# Fitting a nanobody to a rice ACB domain

A protein surface that mixes charged groups with exposed hydrocarbon poses two problems at once. A binder must cover the nonpolar patches closely, and it must offer a partner to each polar group it takes out of water. The surface here is a stretch of helices and loops on the ACB domain of acyl-CoA-binding domain-containing protein 4 from rice (Oryza sativa subsp. japonica). All structures and outcomes below are computed, and none is measured.

The target: LDEEFSAASAFVAASAASGTSVPEQAQLQLYGLYKIATEGPCTAPQPSALKLKARAKWNAWHKLGAMPTEEAMQKYITVVDELFPNWSM

The starting nanobody: QVQLQESGGGLVQAGGSLRLSCAASGSISSHLSMGWYRQAPGKEREFVAAILSDGYTGYADSVKGRFTISRDNAKNTVYLQMNSLKPEDTAVYYCAVIYVFDDEDSYWGQGTQVTVSS

Backbone model:
Amino acid sequence: LDEEFSAASAFVAASAASGTSVPEQAQLQLYGLYKIATEGPCTAPQPSALKLKARAKWNAWHKLGAMPTEEAMQKYITVVDELFPNWSM
Amino acid sequence: QVQLQESGGGLVQAGGSLRLSCAASGSISSHLSMGWYRQAPGKEREFVAAILSDGYTGYADSVKGRFTISRDNAKNTVYLQMNSLKPEDTAVYYCAVIYVFDDEDSYWGQGTQVTVSS
Repeated sequence: LDEEFSAASAFVAASAASGTSVPEQAQLQLYGLYKIATEGPCTAPQPSALKLKARAKWNAWHKLGAMPTEEAMQKYITVVDELFPNWSM
Repeated sequence: QVQLQESGGGLVQAGGSLRLSCAASGSISSHLSMGWYRQAPGKEREFVAAILSDGYTGYADSVKGRFTISRDNAKNTVYLQMNSLKPEDTAVYYCAVIYVFDDEDSYWGQGTQVTVSS
């Protein structure tokens, strides 16, 4: 599971660097799942309403609550499979 | 490319209400993050309210409890319900699309004038 998650997250990072377009809702979902998988439940303070981009990222993480690390890793991989069906090839 | 059209502005007495609308068209994914900003004469444009792609809503302190942002089922139109209006709310109100993971500026509408008389 950890190896698959690491490969999926590396692929997503490489795709972003190459300018591949992903719907923002999917990007927020991947961001929140990545944060749970790597850092656990959100303990960071809520950003100011004026910092909309930071607030959106925080909300994507915070709304996942206490999701277990392994569940977040599996969901992350599932989303990557849906976005990039051949990513692991 | 997104195109934004604001409507619903006008003249209203203090204590009154207005509802602004912003319709988005063009190359649109569902559940855009959208917001309202305003600019009074001689002042910098300031944030008013936003509804993010995940449904989160945020408000400037000056409008909390008086303004409500919402989005219709089509997901391409956002509304700003403005209650208990004050002369200080007088401004041009701009709708914007907010791209969370993009460093470029959001798309802006042409603006709609809101004037609150005492």

Numbering runs sequentially along each chain, without an antibody numbering scheme. Each round applies swaps to the running best, initially the starting nanobody, which has no reliably predicted position on the target. Swaps always refer to the binder.

## The binding loops and the helical face

Round 1 makes S30A/Y59F/Y99L/F101L, removing hydroxyls in CDR1 and CDR2 and two aromatic rings in CDR3. The old residues have no assignable contacts. Relative to the running best, the swaps are predicted to weaken the association. The variant also lacks a dependable pose, so contacts cannot explain the difference.

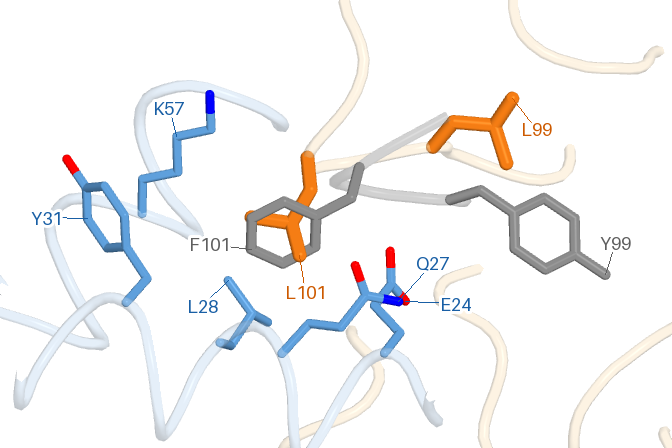
F101L and Y99L near target Glu24, Gln27, Leu28, Tyr31 and Lys57, with old side chains gray, new ones orange and target residues blue. Throughout, dashed lines are the polar contacts of just the one model drawn; the description keeps to bonds found in a majority of the models.

Round 2 returns to the unplaced starting design for S29H/V100I, in CDR1 and CDR3. When the pair is modeled, the complex is stabilized, and this becomes the running best. Ile100 lies against target Glu24, Leu28, Ala56 and Lys57, with a backbone hydrogen bond to Glu24, while His29 finds no lasting partner. Isoleucine's extra carbon may fill this space better, though neither swap is tested alone.

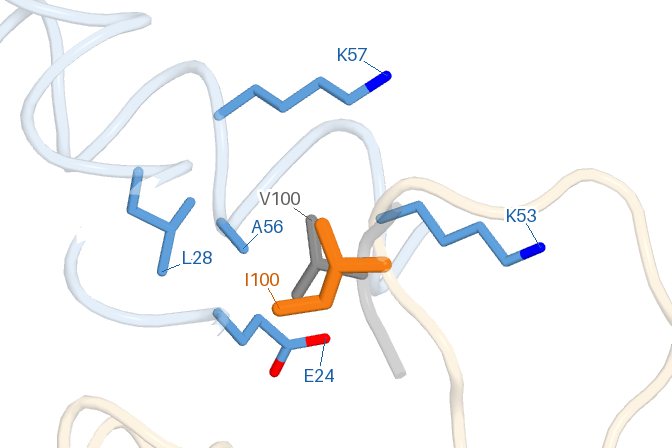
V100I with target Glu24, Leu28, Lys53, Ala56 and Lys57.

Round 3 tests Y56E in CDR2, where the tyrosine rests on target Arg55 and hydrogen-bonds to it. The model expects binding to hold about level, and the running best stays. Glu56 forms a salt bridge with Arg55 and a hydrogen bond to target Asn59. These gains plausibly just offset the lost ring packing and the cost of dehydrating a carboxylate.

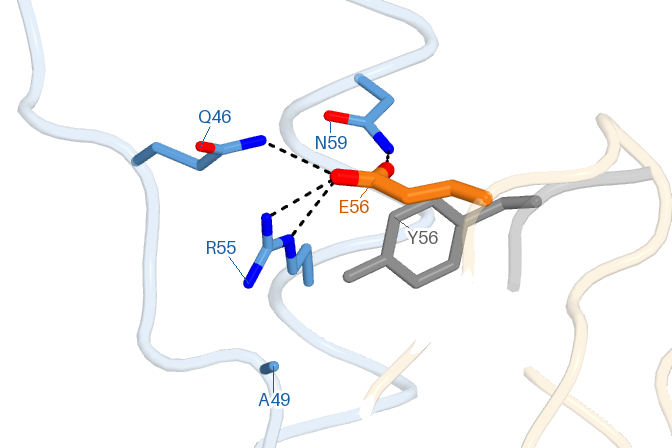
Y56E with target Gln46, Ala49, Arg55 and Asn59.

Round 4 combines G58L/Y99V/S106D. Gly58 and Ser106 have no stable contacts, and Tyr99 bonds to target Lys53 through its backbone. The predicted association strengthens, and all three swaps carry forward. Leu58 covers target Ala49 and Leu52, Val99 keeps the backbone bond, and Asp106 pairs with the charge of Lys53. Elsewhere, binder Ile98 settles against Lys53 and binder Asp54 forms a salt bridge with target Lys63, although some packing by binder Phe47, Tyr56 and Ile100 is lost. Added nonpolar cover and matched charges could both contribute.

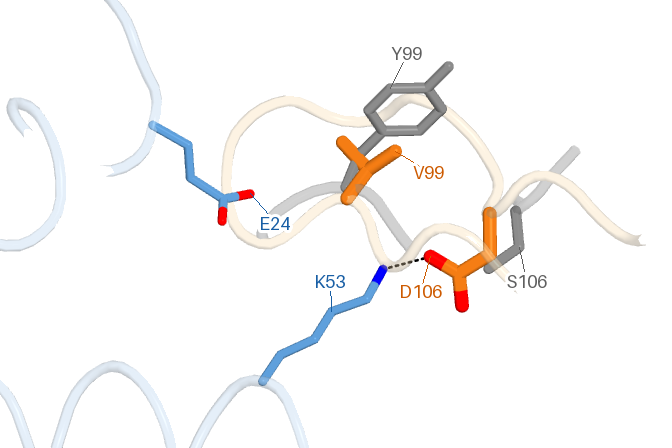
Y99V and S106D with target Glu24 and Lys53.

## Around target Glu24 and Lys53

Round 5 makes S33N/S53G/I98F/F101Y. Both serines hydrogen-bond to target Glu24, Ile98 touches target Leu52 and Lys53, and Phe101 lies among target Glu24, Gln27, Leu28, Tyr31 and Lys57. In the model, the complex is greatly destabilized and has no trustworthy pose. Removing two hydroxyls from a carboxylate while enlarging two packed side chains offers several possible causes.

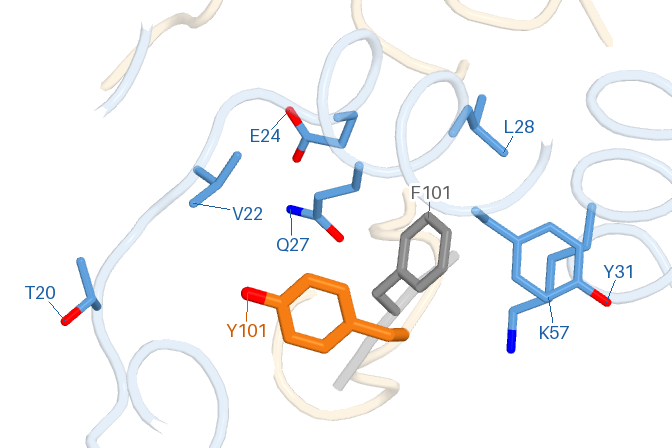
F101Y with target Thr20, Val22, Glu24, Gln27, Leu28, Tyr31 and Lys57.

Round 6 tests D105Y, at a CDR3 aspartate with no regular target partner. The model expects binding to rise, and Tyr105 joins the running best. The tyrosine has no regular partner either, but binder Asp102 gains a backbone hydrogen bond to target Lys53. The benefit therefore seems indirect, perhaps because removing one charge from a very acidic loop changes how it sits.

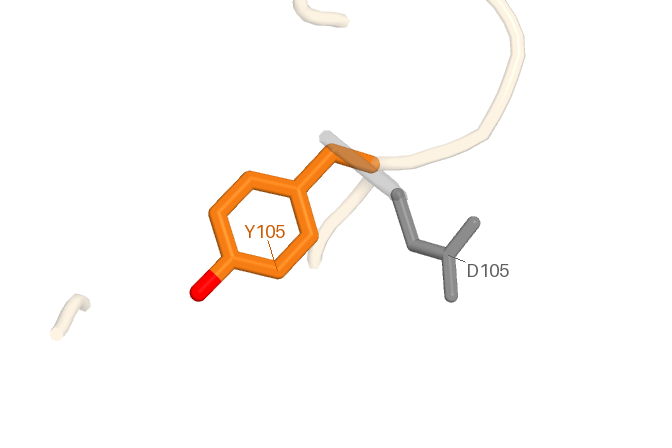
D105Y, with no target residue close enough to be drawn.

Round 7 makes S30V/D54V/V99Y/D102A. Ser30 touches target Pro23, Asp54 contacts target Leu28 and pairs with Lys63, and Val99 and Asp102 bond to target Lys53 through their backbones. Relative to the running best, the predicted association is much weaker, with no dependable placement. Tyr99 made its backbone bond in an earlier design, so suspicion falls more on the other swaps, including the loss of two acids facing a lysine-rich surface.

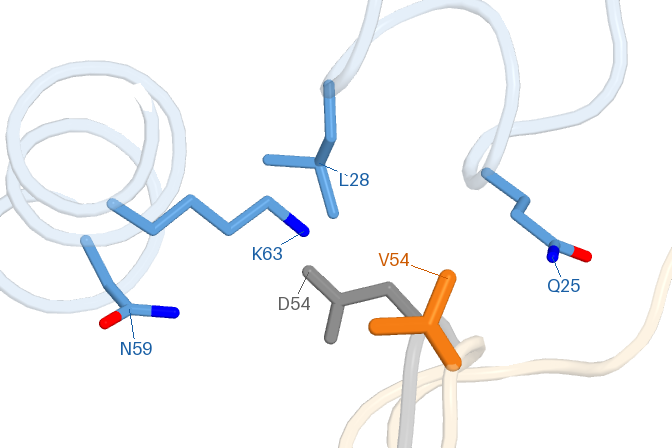
D54V laid onto the earlier design's pose, with target Gln25, Leu28, Asn59 and Lys63.

## CDR2 and its neighbors

Round 8 pairs Y56E/D103E. Tyr56 now hydrogen-bonds to target Arg55 and leans on Asn59, while Asp103 grazes target Lys53. When the pair is modeled, the complex is destabilized. Glu56 again engages Arg55 and Asn59, Glu103 forms a salt bridge with target Lys57, and binder His29 reaches the target's Ser21 loop. However, binder Asp54 leaves Leu28 and Lys63, and binder Phe47 leaves target Ala49. Exposed salt bridges compete with water and may not repay these losses.

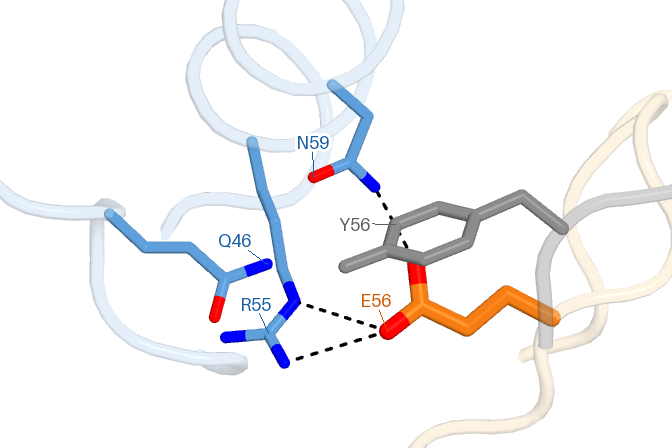
Y56E with target Gln46, Arg55 and Asn59.

Round 9 makes S53H/Y56R/L58K/D102E. Ser53 bonds to target Glu24, Tyr56 to target Arg55 and the Asp102 backbone to target Lys53, while Leu58 covers target Leu52 and Arg55. The model expects binding to fall sharply and cannot place the variant with confidence. Two new positive charges near Arg55 may be repelled, and histidine may crowd Glu24.

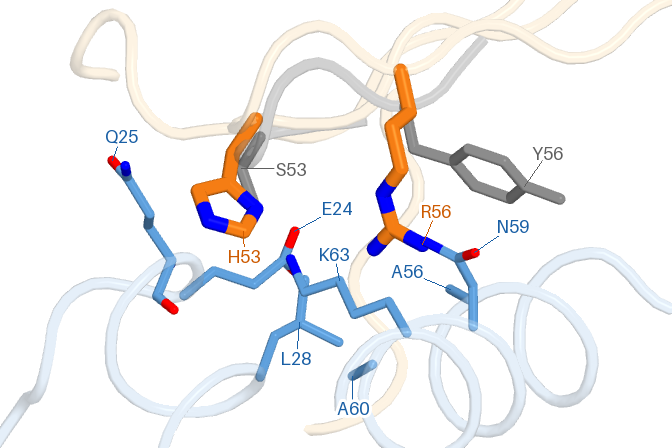
S53H and Y56R laid onto the earlier design's pose, with target Glu24, Gln25, Leu28, Ala56, Asn59, Ala60 and Lys63.

Round 10 combines S33N/S53Y/V99L, changing both serines that bond to target Glu24 and the valine whose backbone holds target Lys53. The swaps greatly weaken the predicted association and leave the pose uncertain. Asparagine and tyrosine can donate hydrogen bonds, but probably not from the short distance that suits serine.

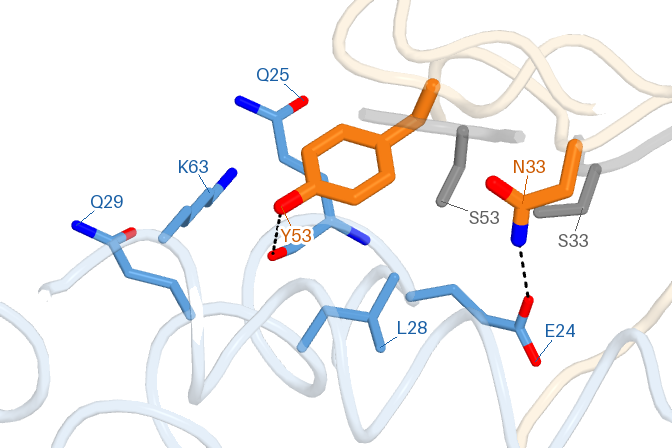
S53Y and S33N with target Glu24, Gln25, Leu28, Gln29 and Lys63.

Round 11 makes S33N/Y56E/I100N. Ser33 bonds to target Glu24, Tyr56 contacts target Arg55 and Asn59, and Ile100 nestles among target Glu24, Lys53, Ala56 and Lys57. The modeled complex is severely destabilized, with no reliable pose. Y56E was tolerated alone in an earlier design, which points toward the asparagines. One alters a partner of Glu24, and the other puts an amide where hydrocarbon had fitted.

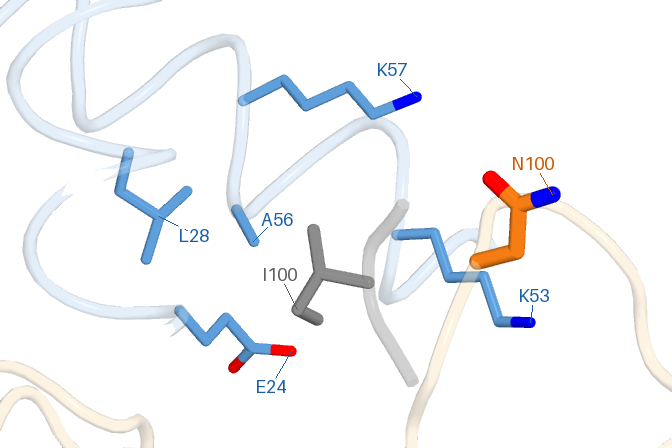
I100N laid onto the earlier design's pose, with target Glu24, Leu28, Lys53, Ala56 and Lys57.

Round 12 introduces S30I/S53V/D54L/I98M. The old residues contact, in order, target Pro23, Glu24, Leu28 with Lys63, and Leu52 with Lys53. The model expects binding to drop steeply, and no clear pose emerges. Valine cannot replace serine's hydrogen bond, nor leucine aspartate's salt bridge, so target charges may be covered without partners.

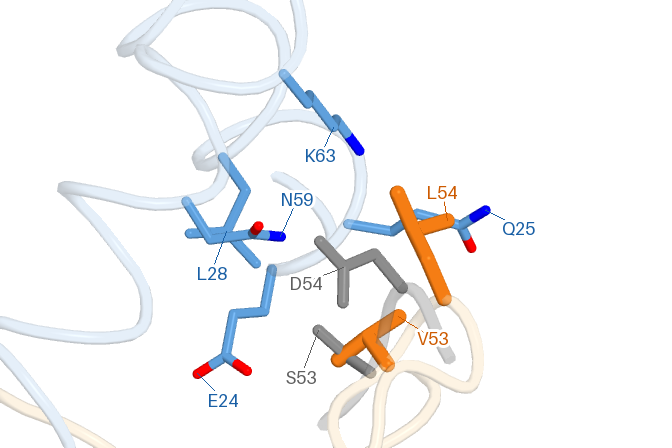
D54L and S53V laid onto the earlier design's pose, with target Glu24, Gln25, Leu28, Asn59 and Lys63.

Round 13 makes L52R/Y56R/Y59W. Binder Leu52 rests on target Ala56, Tyr56 contacts target Arg55 and Asn59, and Tyr59 brushes target Ala49. Relative to the running best, the association is predicted to be far weaker, and the placement becomes unreliable. As in round 9, CDR2 brings positive charge toward an already positive helix, though added bulk could also be responsible.

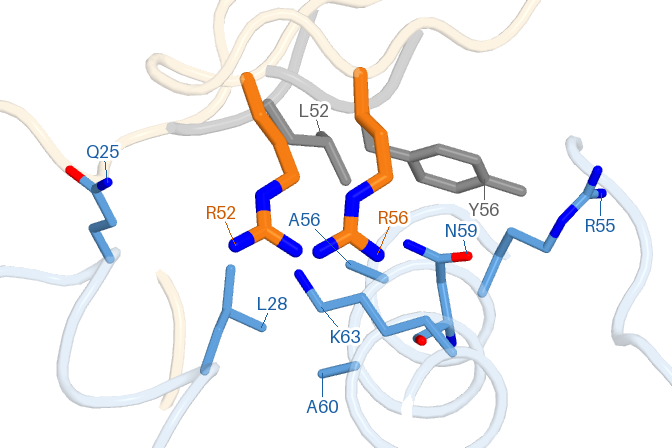
Y56R and L52R laid onto the earlier design's pose, with target Gln25, Leu28, Arg55, Ala56, Asn59, Ala60 and Lys63.

Round 14 combines S30W/S53N/F101N/D102Y. Ser30 touches target Pro23, Ser53 bonds to target Glu24, Phe101 fills the patch around target Leu28 and Tyr31, and the Asp102 backbone bonds to target Lys53. When these swaps are modeled, the complex is heavily destabilized and loses its defined pose. A small amide is unlikely to replace the ring's broad contact, and Ser53 is disturbed again, but the effects cannot be separated.

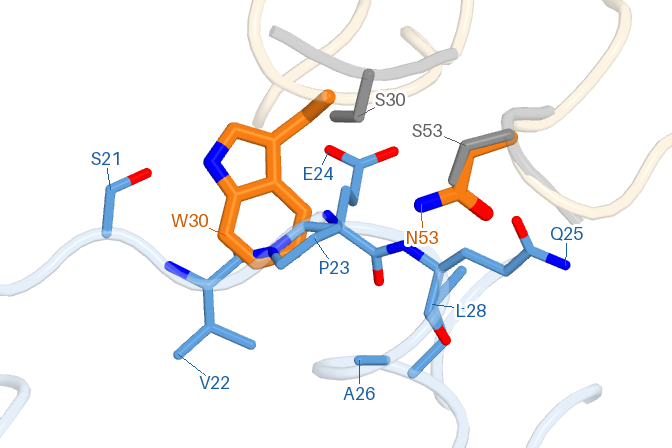
S30W and S53N laid onto the earlier design's pose, with target Ser21, Val22, Pro23, Glu24, Gln25, Ala26 and Leu28.

## The flanks of the interface

Round 15 pairs Y56E/L58A. Tyr56 contacts target Arg55 and Asn59, and Leu58 covers target Leu52 and Arg55. The model expects binding to fall. Glu56 makes its familiar polar contacts, Ala58 touches target Ala49, and binder His29 reaches the Ser21 loop, but binder Phe47, Ser53 and Asp54 each lose some packing. Giving up both the ring and the leucine may leave this flank too thinly covered.

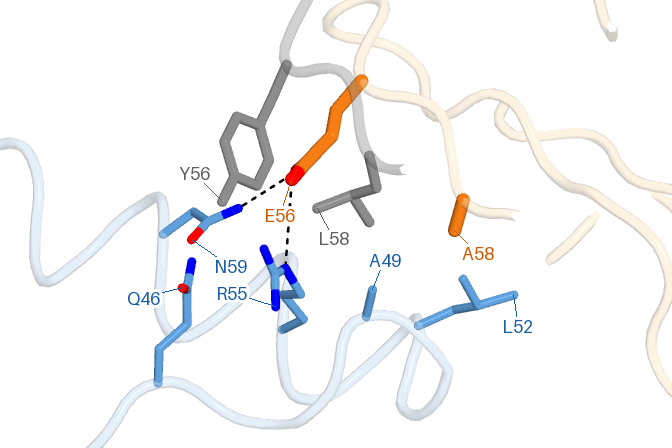
Y56E and L58A with target Gln46, Ala49, Leu52, Arg55 and Asn59.

Round 16 makes H31N/L32N/T57I/L58A. His31 skims target Gln25, Leu32 and Thr57 have no steady partners, and Leu58 still covers target Leu52 and Arg55. The swaps strengthen the predicted association and all enter the running best. The new side chains touch the target lightly at most, and binder Phe47, Leu52 and Asp54 shed some packing. Binder His29, however, now hydrogen-bonds to target Ser21, including its backbone, and lies along Ser21, Val22 and Pro23. A shift in seating may explain the gain. Since L58A and His29 contacts also appear in round 15, their value seems to depend on context, perhaps on keeping Tyr56.

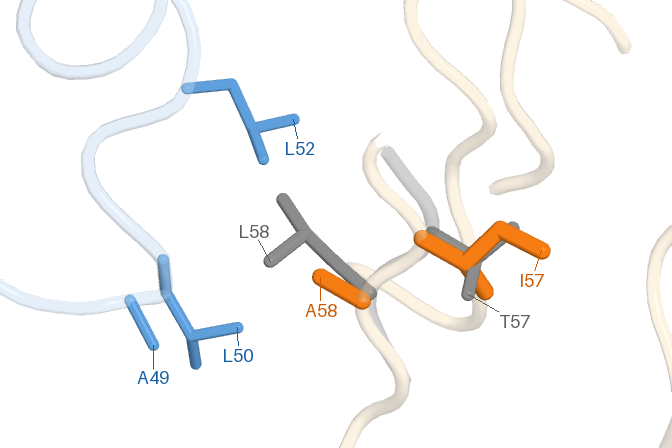
L58A and T57I, with the old binder laid onto the new pose, near target Ala49, Leu50 and Leu52.

Round 17 tests H29N/A58V. His29 holds the target's Ser21 loop, and Ala58 lightly touches target Ala49, Leu50 and Leu52. In the model, the complex is greatly destabilized. Asn29 only skims the loop and makes no hydrogen bonds to it. Val58 packs against target Ala49, Leu52 and Arg55, and binder Asp54 regains target Lys63, but binder Tyr56 loses its hold on Ala49 and Arg55. Both the missing imidazole and a disturbed Tyr56 are plausible causes.

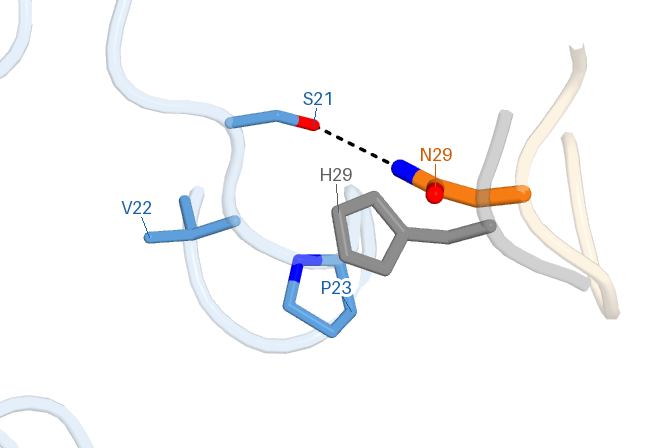
H29N with target Ser21, Val22 and Pro23.

## What this target asks of a binder

The best design overall comes from round 16 and carries S29H/H31N/L32N/T57I/G58A/Y99V/V100I/D105Y/S106D. It is predicted to bind far better than the start, with moderate confidence in the interface.

Its sequence: QVQLQESGGGLVQAGGSLRLSCAASGSIHSNNSMGWYRQAPGKEREFVAAILSDGYIAYADSVKGRFTISRDNAKNTVYLQMNSLKPEDTAVYYCAVIVIFDDEYDYWGQGTQVTVSS

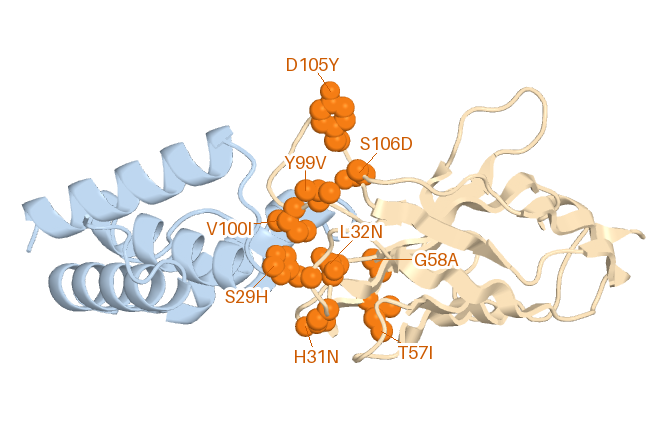
The final complex, with the target pale blue, the binder pale orange and side chains that differ from the start as orange spheres.

The predictions favor a nonpolar center in CDR3. Binder Ile100 fits against target Ala56 and the stems of Glu24, Lys53 and Lys57, while binder Phe101 covers target Gln27, Leu28, Tyr31 and Lys57. Two target charges have close partners. Glu24 takes hydrogen bonds from the small hydroxyls of binder Ser33 and Ser53. Lys53 takes backbone bonds from binder Val99 and Asp102, packing from Ile98 and a salt bridge from Asp106.

On the flanks, the predictions favor histidine at binder position 29 against target Ser21 to Pro23, and tyrosine at 56 against target Arg55 and the Ala49 backbone. Framework Phe47 covers target Leu50 and Leu52, helped at Leu52 by binder Ala50. The preferred size at binder position 58 seems to depend on its neighbors, and tyrosine is favored over aspartate at 105 despite making no steady contact.

The predictions discourage replacing either serine at Glu24, making positions 100 or 101 polar, adding positive charge to CDR2, and trading packing for exposed salt bridges. Most of these warnings come from combined swaps, so they describe the chemistry to avoid more securely than they convict any single residue.